# Substitutions in a minibinder modeled against a YbaB/EbfC family protein

The target was a YbaB/EbfC family nucleoid-associated protein from Dactylosporangium.

Target sequence: MDPDRIVEDALRQMRAVEDFQRRSAAMVGRGEALGGLVTAEARGDGGLSAITIDPRAMRSSSQEIGEATLAAARAAIEDLQQQTMAAMQEVVGGEVMDALTGKADPTKLMAEAEQKFRMSADDALAEIDKLRRQGGF

Starting binder sequence: RRRDRSRRRLRLLLRLIRLLFREARENPPRADRSPPDIFYAFQSGSGAALGFVKALSLANRFLRHLP

Predicted complex (target, then binder):
């Protein structure tokens, strides 16, 4: 294994996760209730960013409007979560998503990967040292 | 020179990976947390959440793509 490829692949993946974190902050989830007369938006960077109540909703009681607003807000948050999880799965893959959602043990995954990486890195370093002896003085 | 630079870069990556995986292992996801809590922390710019996701992502790449 080419050691420069190993390093470049690792850095590329870490940057992809960093870039996704920034993109996810700008994601927007949307929700509706009361037949679309109440809508909500939730942003990835920290909460509800909009509630819109159509004037036609004013035929409903204040209690109904309150319940609709909560329902729209919950739907917006759920929509945001679905979008974020789908997008993250595209960046990190289903196996990582399983670990993030409790379907797999992240500790075992990391321990096995660390051992495999160490072995591969040691092999690459040994090959470099072999080439130096063969090519040199 | 090129080979010395490649060796140095790989050793630095080894150090980074060891620290990243150690930190992630010492702060595992809490069993009582749902996926939204982790995703909210990540989206809010939490460095700890970023580090955890990075660690898992690299772990998966190593298991799938290294010989």
């Amino acid at each position: 294994m080419d050691p420069d490829r190993i390093v470049e692949d690792a850095l590329r993946q870490m940057r992809a996760v960093e870039d996704f974190q920034r993109r996810s902050a700008a994601m927007v989830g949307r929700g509706e209730a009361l037949g679309g007369l109440v809508t909500a938006e939730a942003r990835g960077d920290g909460g509800l960013s909009a509630i819109t109540i159509d004037p036609r909703a004013m035929r409903s009681s204040s209690q109904e409007i309150g319940e609709a607003t909560l329902a729209a807000a919950r739907a917006a948050i759920e929509d945001l979560q679905q979008q974020t999880m789908a997008a993250m799965q595209e960046v990190v893959g289903g196996e990582v998503m399983d670990a993030l959602t409790g379907k797999a043990d992240p500790t075992k995954l990391m321990a096995e990967a660390e051992q495999k990486f160490r072995m591969s890195a040691d092999d690459a370093l040994a090959e470099i040292d072999k080439l130096r002896r063969q090519g040199g003085f | 020179r090129r080979r010395d630079r490649s060796r140095r870069r790989l050793r630095l990556l080894l150090r980074l990976i060891r620290l990243l995986f150690r930190e992630a292992r010492e702060n595992p996801p809490r069993a009582d947390r749902s996926p939204p809590d982790i995703f909210y922390a990540f989206q809010s710019g939490s460095g700890a959440a970023l580090g955890f996701v990075k660690a898992l992502s690299l772990a998966n790449r190593f298991l799938r793509h290294l010989p």

All structures and binding outcomes were predicted from models of the complex, not measured.

## 1. R7L + Y40R

In the binder's first helix, Arg7 lay against target Leu125, Ile128 and Arg132 and formed a salt bridge with Asp129. Tyr40, in the second helix, had no consistent partner. Predicted binding strength fell, and the starting sequence remained the working design.

Leu7 met only target Phe137, and Arg40 stayed unengaged. Losing the charge pair may have loosened the first helix, since binder Leu10 also left target Ala121 and Leu125.

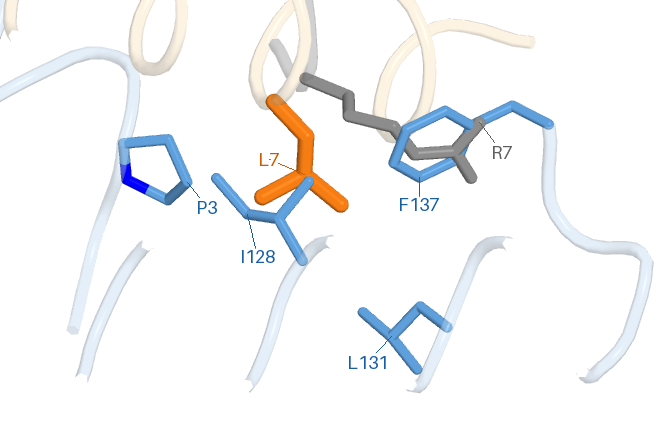
R7L near target Ile128, Leu131 and Phe137, with the old binder overlaid on the new pose (old side chain gray, new orange, target residues blue). Dashes in these pictures mark polar contacts in a single prediction; the text counts only contacts that most of the models share.

## 2. R7K + R9V

Both of these first-helix arginines formed salt bridges, Arg7 with target Asp129 and Arg9 with target Asp4. Arg9 also touched Val7. Relative to the working design, the variant probably bound far worse, and it was dropped.

Lys7 kept its charge and its contact with target Ile128 but lost the bridge, while Val9 retained only Val7. The first helix may have depended on arginine's reach toward these aspartates.

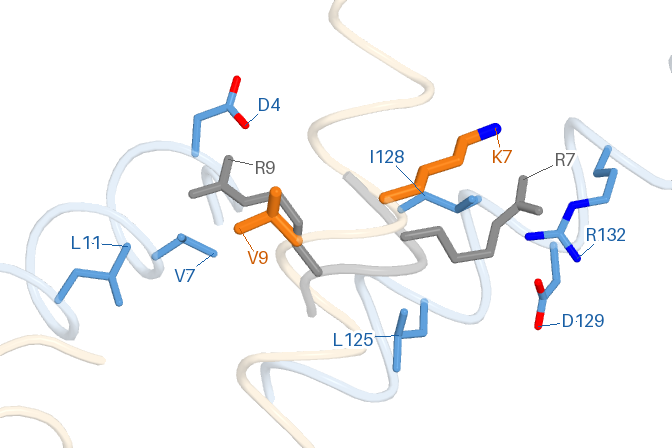
R7K + R9V with target Asp4, Val7, Ile128 and Asp129.

## 3. L66V + P67D

In the binder's tail, Leu66 rested against target Lys116, Phe117 and Ser120, with a backbone hydrogen bond to Lys116. Pro67 touched target Met1. By the model's reckoning, the variant was a weaker binder, and it was not kept.

Val66 contacted Met1 instead, and Asp67 only grazed Lys116. The shorter valine may have been unable to anchor the tail beside Phe117.

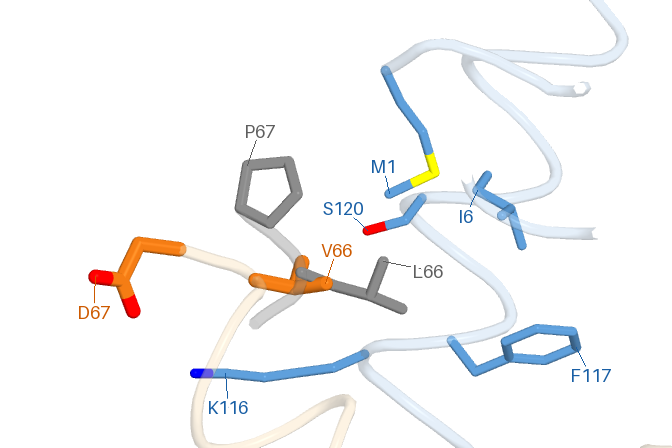
L66V + P67D with target Met1, Lys116, Phe117 and Ser120.

## 4. L50T + S57L

In the binder's third helix, Leu50 covered target Val17, Glu18 and Gln21, while Ser57 hydrogen-bonded to Gln13 and touched Val92. For predicted binding, the substitutions were very harmful, and both were discarded.

Thr50 traded that packing for a hydrogen bond to Gln21. Leu57 still touched Gln13 and Val92, but without the hydrogen bond. Each position plausibly lost the chemistry that suited it, nonpolar bulk at 50 and a small hydroxyl at 57.

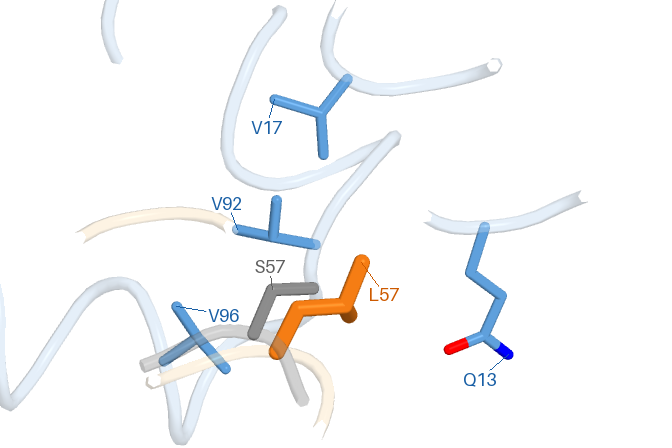
S57L with target Gln13, Val17, Val92 and Val96.

## 5. R25V + L58H

Binder Arg25, in the first helix, touched target Thr107 and Met110 and paired with Glu114. Leu58, in the third, sat against target Ala10, Gln13 and Met14. The variant was predicted to bind much less strongly than the working design, which was retained.

Val25 kept only Met110, and His58 lost Gln13. The missing salt bridge, a polar ring on a largely nonpolar patch, or both could have been responsible.

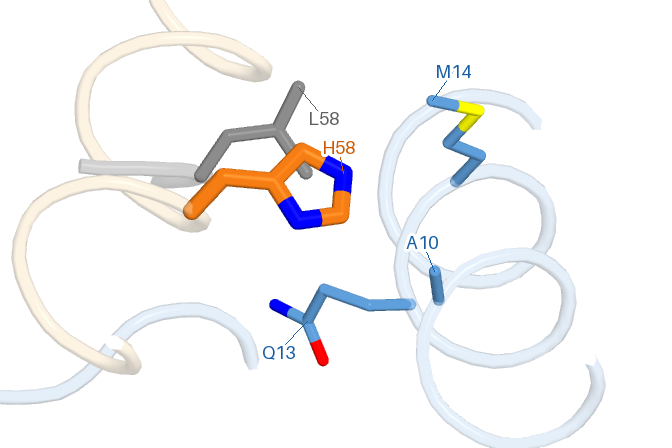
L58H with target Ala10, Gln13 and Met14.

## 6. L10I + L66S

Binder Leu10 linked two target helices, touching Pro3 and Val7 on one and Ala121 and Leu125 on the other. Leu66 lay along target Lys116, Phe117 and Ser120. Modeled binding weakened, so neither substitution was adopted.

Ile10 met target Pro3, Asp4 and Ile128 instead. Ser66 preserved the backbone bond to Lys116 but, like valine earlier, lost Phe117 and Ser120. Leucine's shape may have mattered at either position.

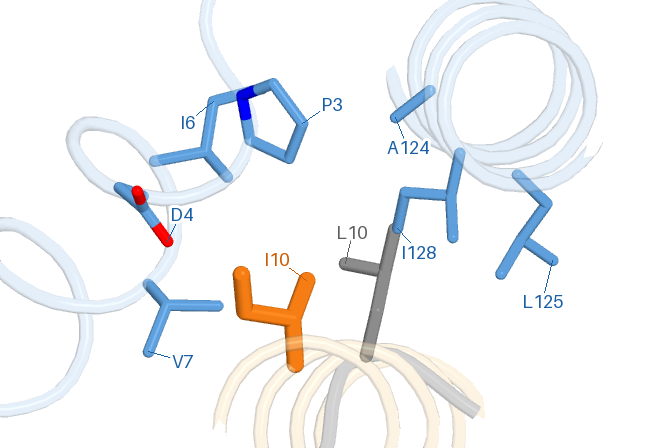
L10I with target Pro3, Asp4, Val7, Leu125 and Ile128.

## 7. P36F + F42L

In the binder's second helix, Pro36 touched target Gln81. Phe42 nestled among target Val17, Phe20, Gln21 and Met88, its backbone hydrogen-bonded to Gln21. The variant probably bound about as well as the working design, which stayed unchanged.

Phe36 added target Met85, whereas Leu42 gave up Val17 and Met88 but kept Phe20 and the backbone bond. Gain and loss may have cancelled, or both may have been minor.

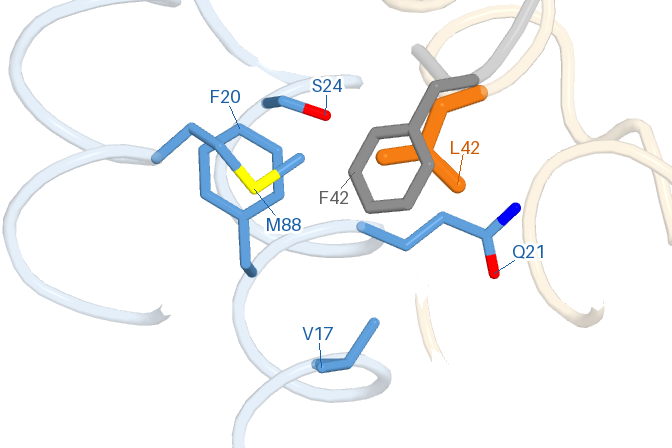
F42L with target Val17, Phe20, Gln21 and Met88.

## 8. L10A + L13I

Binder Leu10 spanned target Pro3, Val7, Ala121 and Leu125. One turn along, Leu13 contacted target Ile6, Val7, Ala10 and Phe117. The model rated the variant a weaker binder, and it was set aside.

Ala10 of the binder merely brushed target Asp4 and Val7, and Ile13 met Val7 and Leu11. Neither reached the target helix bearing Phe117 and Ala121, suggesting that the leucines helped by engaging both helices.

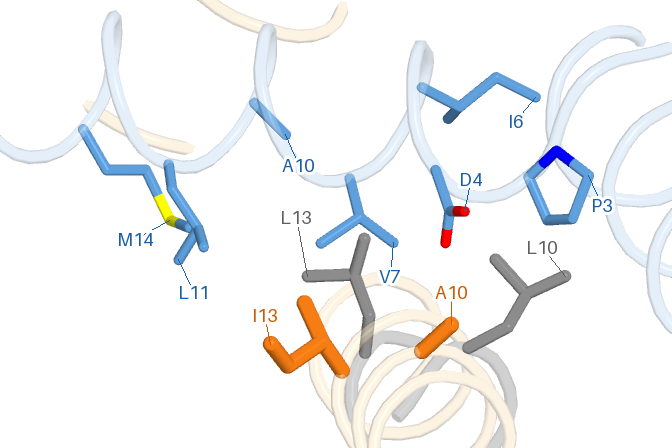
L10A + L13I with target Ile6, Val7, Ala10 and Leu11.

## 9. S44T + A55E

These small binder residues made only glancing contacts, Ser44 in the second helix with target Gly44 and Ala55 in the third with Met110. The substitutions were predicted to be severely detrimental to binding and were rejected.

The complex could not be modeled reliably, so contacts offered no explanation. Conceivably, there was no room for a branched threonine, or for a charged glutamate beside the nonpolar Met110.

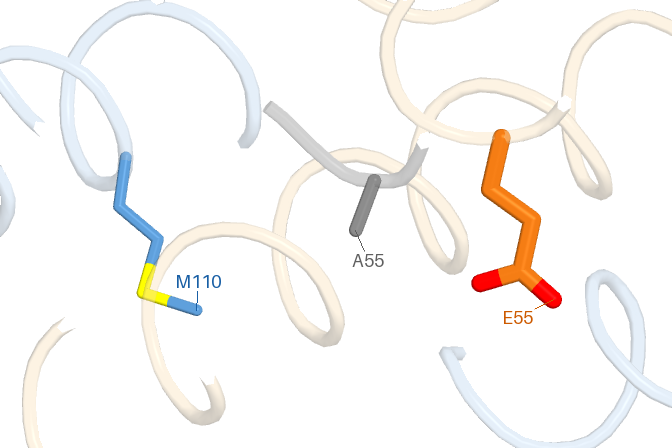
A55E with target Met110.

## 10. P36F + Q43R

Binder Pro36 touched target Gln81. Further along the second helix, Gln43 lay against target Ser24, Gly44 and Thr84, hydrogen-bonding to Thr84 and the Ser24 backbone. The variant was predicted to bind more strongly and became the working design.

Phe36 stayed on Gln81. Arg43 additionally reached Leu80 and formed hydrogen bonds with Gln81, Thr84 and the Gly44 backbone. A longer side chain rich in hydrogen-bond donors plausibly suited this polar site, although Q43R was never tested without P36F.

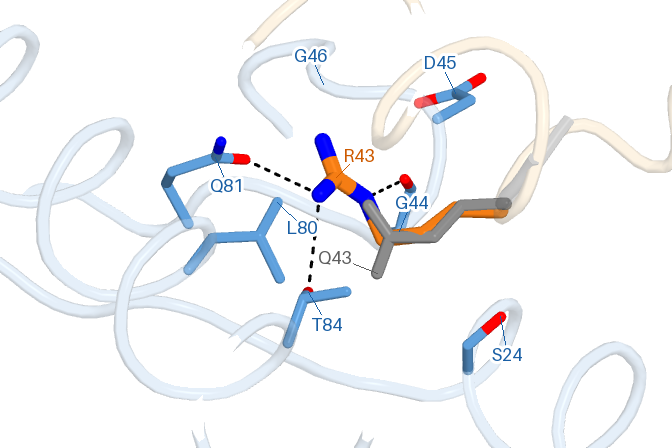
Q43R with target Ser24, Gly44, Leu80, Gln81 and Thr84.

## 11. L14I + H65D

Binder Leu14, in the first helix, contacted target Phe117 and Ala121. His65, ending the third, made no lasting contact. Predicted binding strength grew, and this variant became the working design.

Ile14 kept the same partners and Asp65 found none, so the contacts did not explain the gain.

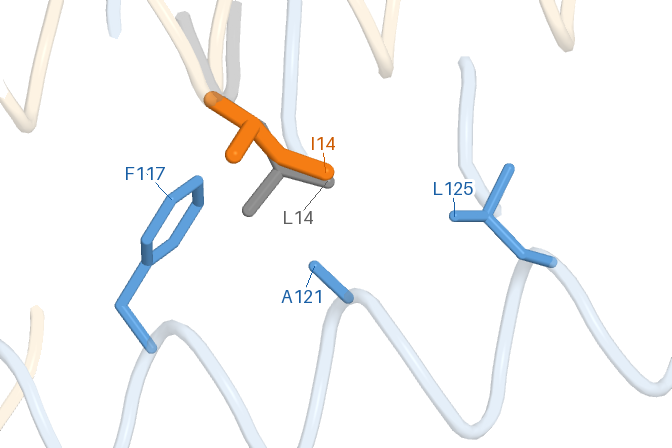
L14I with target Phe117, Ala121 and Leu125.

## 12. R2F + F42S

In the working design, binder Arg2 formed a salt bridge with target Asp4, and Phe42 sat among target Val17, Phe20, Gln21, Ser24 and Met88. The variant probably bound much worse and was not carried forward.

Neither new residue held on to the target, and the binder shifted. Unlike leucine, serine probably left this largely hydrophobic site empty, though the lost salt bridge may also have contributed.

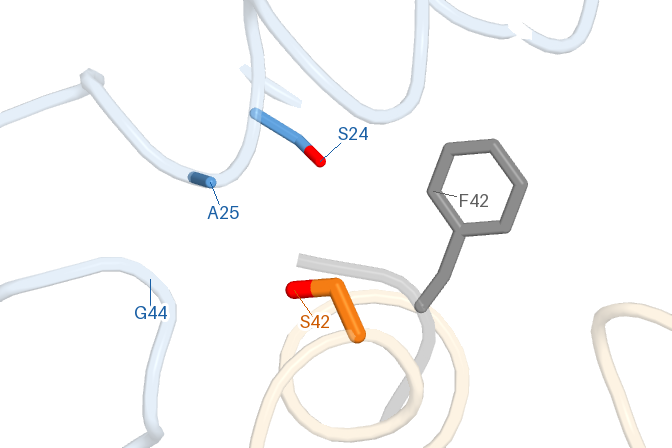
F42S near target Ser24, Ala25 and Gly44, with the old binder overlaid on the new pose.

## 13. I38V + A59S

Binder Ile38, in the second helix, grazed target Leu100, while Ala59, in the third, fitted against Leu109 and Met110. By the model's estimate, the variant was a weaker binder, and the working design stood.

The binder settled differently, with Val38 against Leu100 and Ser59 against Phe117. A hydroxyl may have been poorly accommodated in alanine's nonpolar niche.

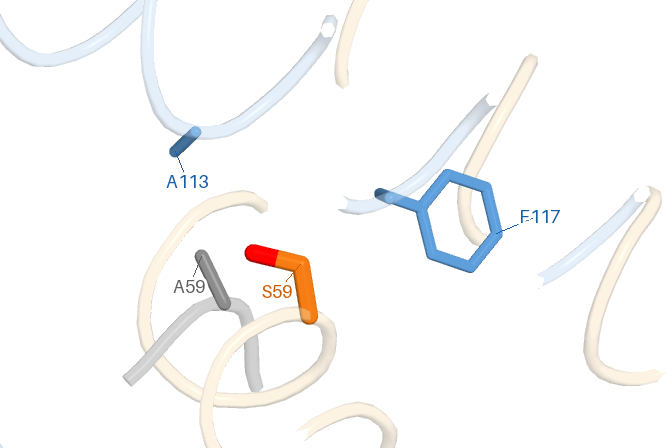
A59S near target Ala113 and Phe117, with the old binder overlaid on the new pose.

## 14. D32I + F39A

Asp32, in a binder loop, had no regular partner. Phe39, in the second helix, was surrounded by target Gln81, Thr84, Met85, Met88, Met97, Leu100 and Thr101. For modeled binding, the substitutions were highly damaging, and both were dropped.

Ala39 retained only Thr84, while Ile32 picked up Leu100. That new contact probably could not offset removing an aromatic ring from a methionine-rich pocket.

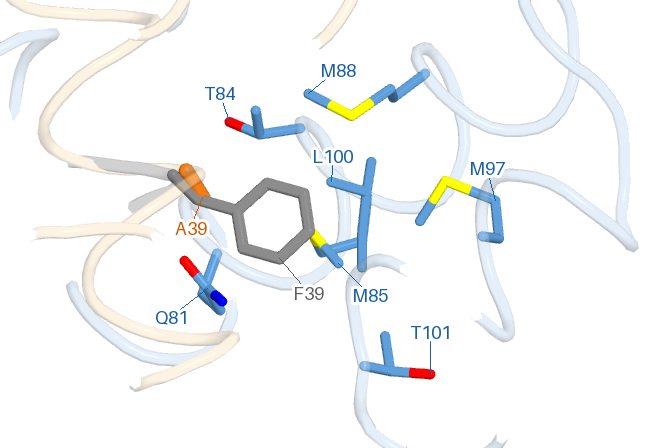
F39A with target Thr84, Met85, Met88, Met97 and Leu100.

## 15. K54R + L56I

In the binder's third helix, Lys54 lay along target Met14 and Val17 and paired with Glu18. Leu56 contacted target Val96, Ala99, Leu100, Pro106 and Met110. The variant was expected to bind less strongly than the working design and was not adopted.

In an altered pose, Arg54 only skimmed Gln21, and Ile56 met Leu109, Met110 and Ala113. Preserving charge and hydrophobicity was apparently insufficient when side-chain shape changed.

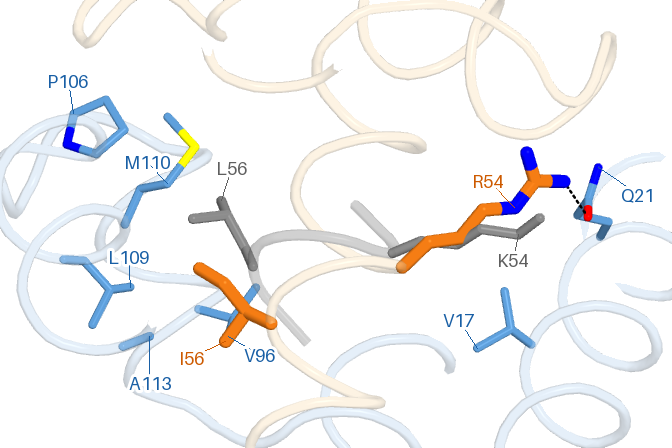
K54R + L56I with target Val17, Gln21, Leu109, Met110 and Ala113.

## 16. D4R + F42L

Binder Asp4, in the first helix, formed a salt bridge with target Arg132, and Phe42 occupied the site lined by Val17, Phe20 and Met88. Computed binding strength declined, and the working design was retained.

Arg4 lost the bridge and touched target Phe137, while Leu42 kept only its backbone bond to Gln21. F42L had been tolerated alongside P36F in design 7, which cast suspicion on the charge reversal, but Leu42 also packed less well here.

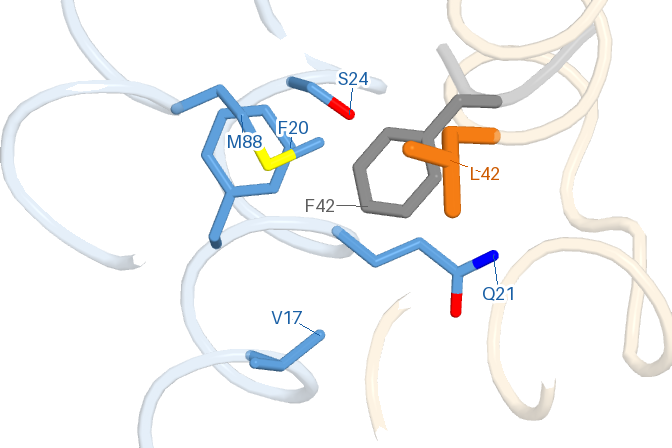
F42L with target Val17, Phe20, Gln21 and Met88.

## Final design and target preferences

The best design was design 11, carrying L14I + P36F + Q43R + H65D. It was predicted to bind far better than the starting sequence, with a confidently modeled interface.

Final binder sequence: RRRDRSRRRLRLLIRLIRLLFREARENPPRADRSPFDIFYAFRSGSGAALGFVKALSLANRFLRDLP

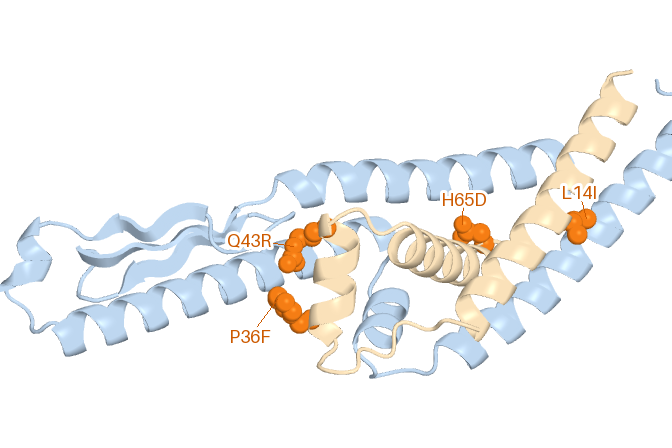
The final complex, with the target pale blue, the binder pale orange and the substituted side chains as orange spheres.

The predictions favored a broad hydrophobic interface, although paired substitutions left individual contributions uncertain. They supported an aromatic ring at binder position 39 for the pocket around target Met85, Met88 and Met97, and a large hydrophobic residue at 42 near Phe20. Leucines were preferred at binder positions 10, 13, 50, 56, 58 and 66, with isoleucine accepted at 14 and small residues favored at 44, 55 and 59.

Among polar contacts, the models favored binder Arg43 beside target Gly44, Gln81 and Thr84, and Ser57 beside Gln13. They also favored complementary charges: binder Arg2 and Arg9 with target Asp4, Arg7 with Asp129, Arg25 with Glu114, Lys54 with Glu18, and binder Asp4 with target Arg132. The changes they disfavored were shrinking hydrophobic anchors, placing polar groups on nonpolar patches, breaking salt bridges and, at several closely fitted positions, even swapping in a chemically similar side chain.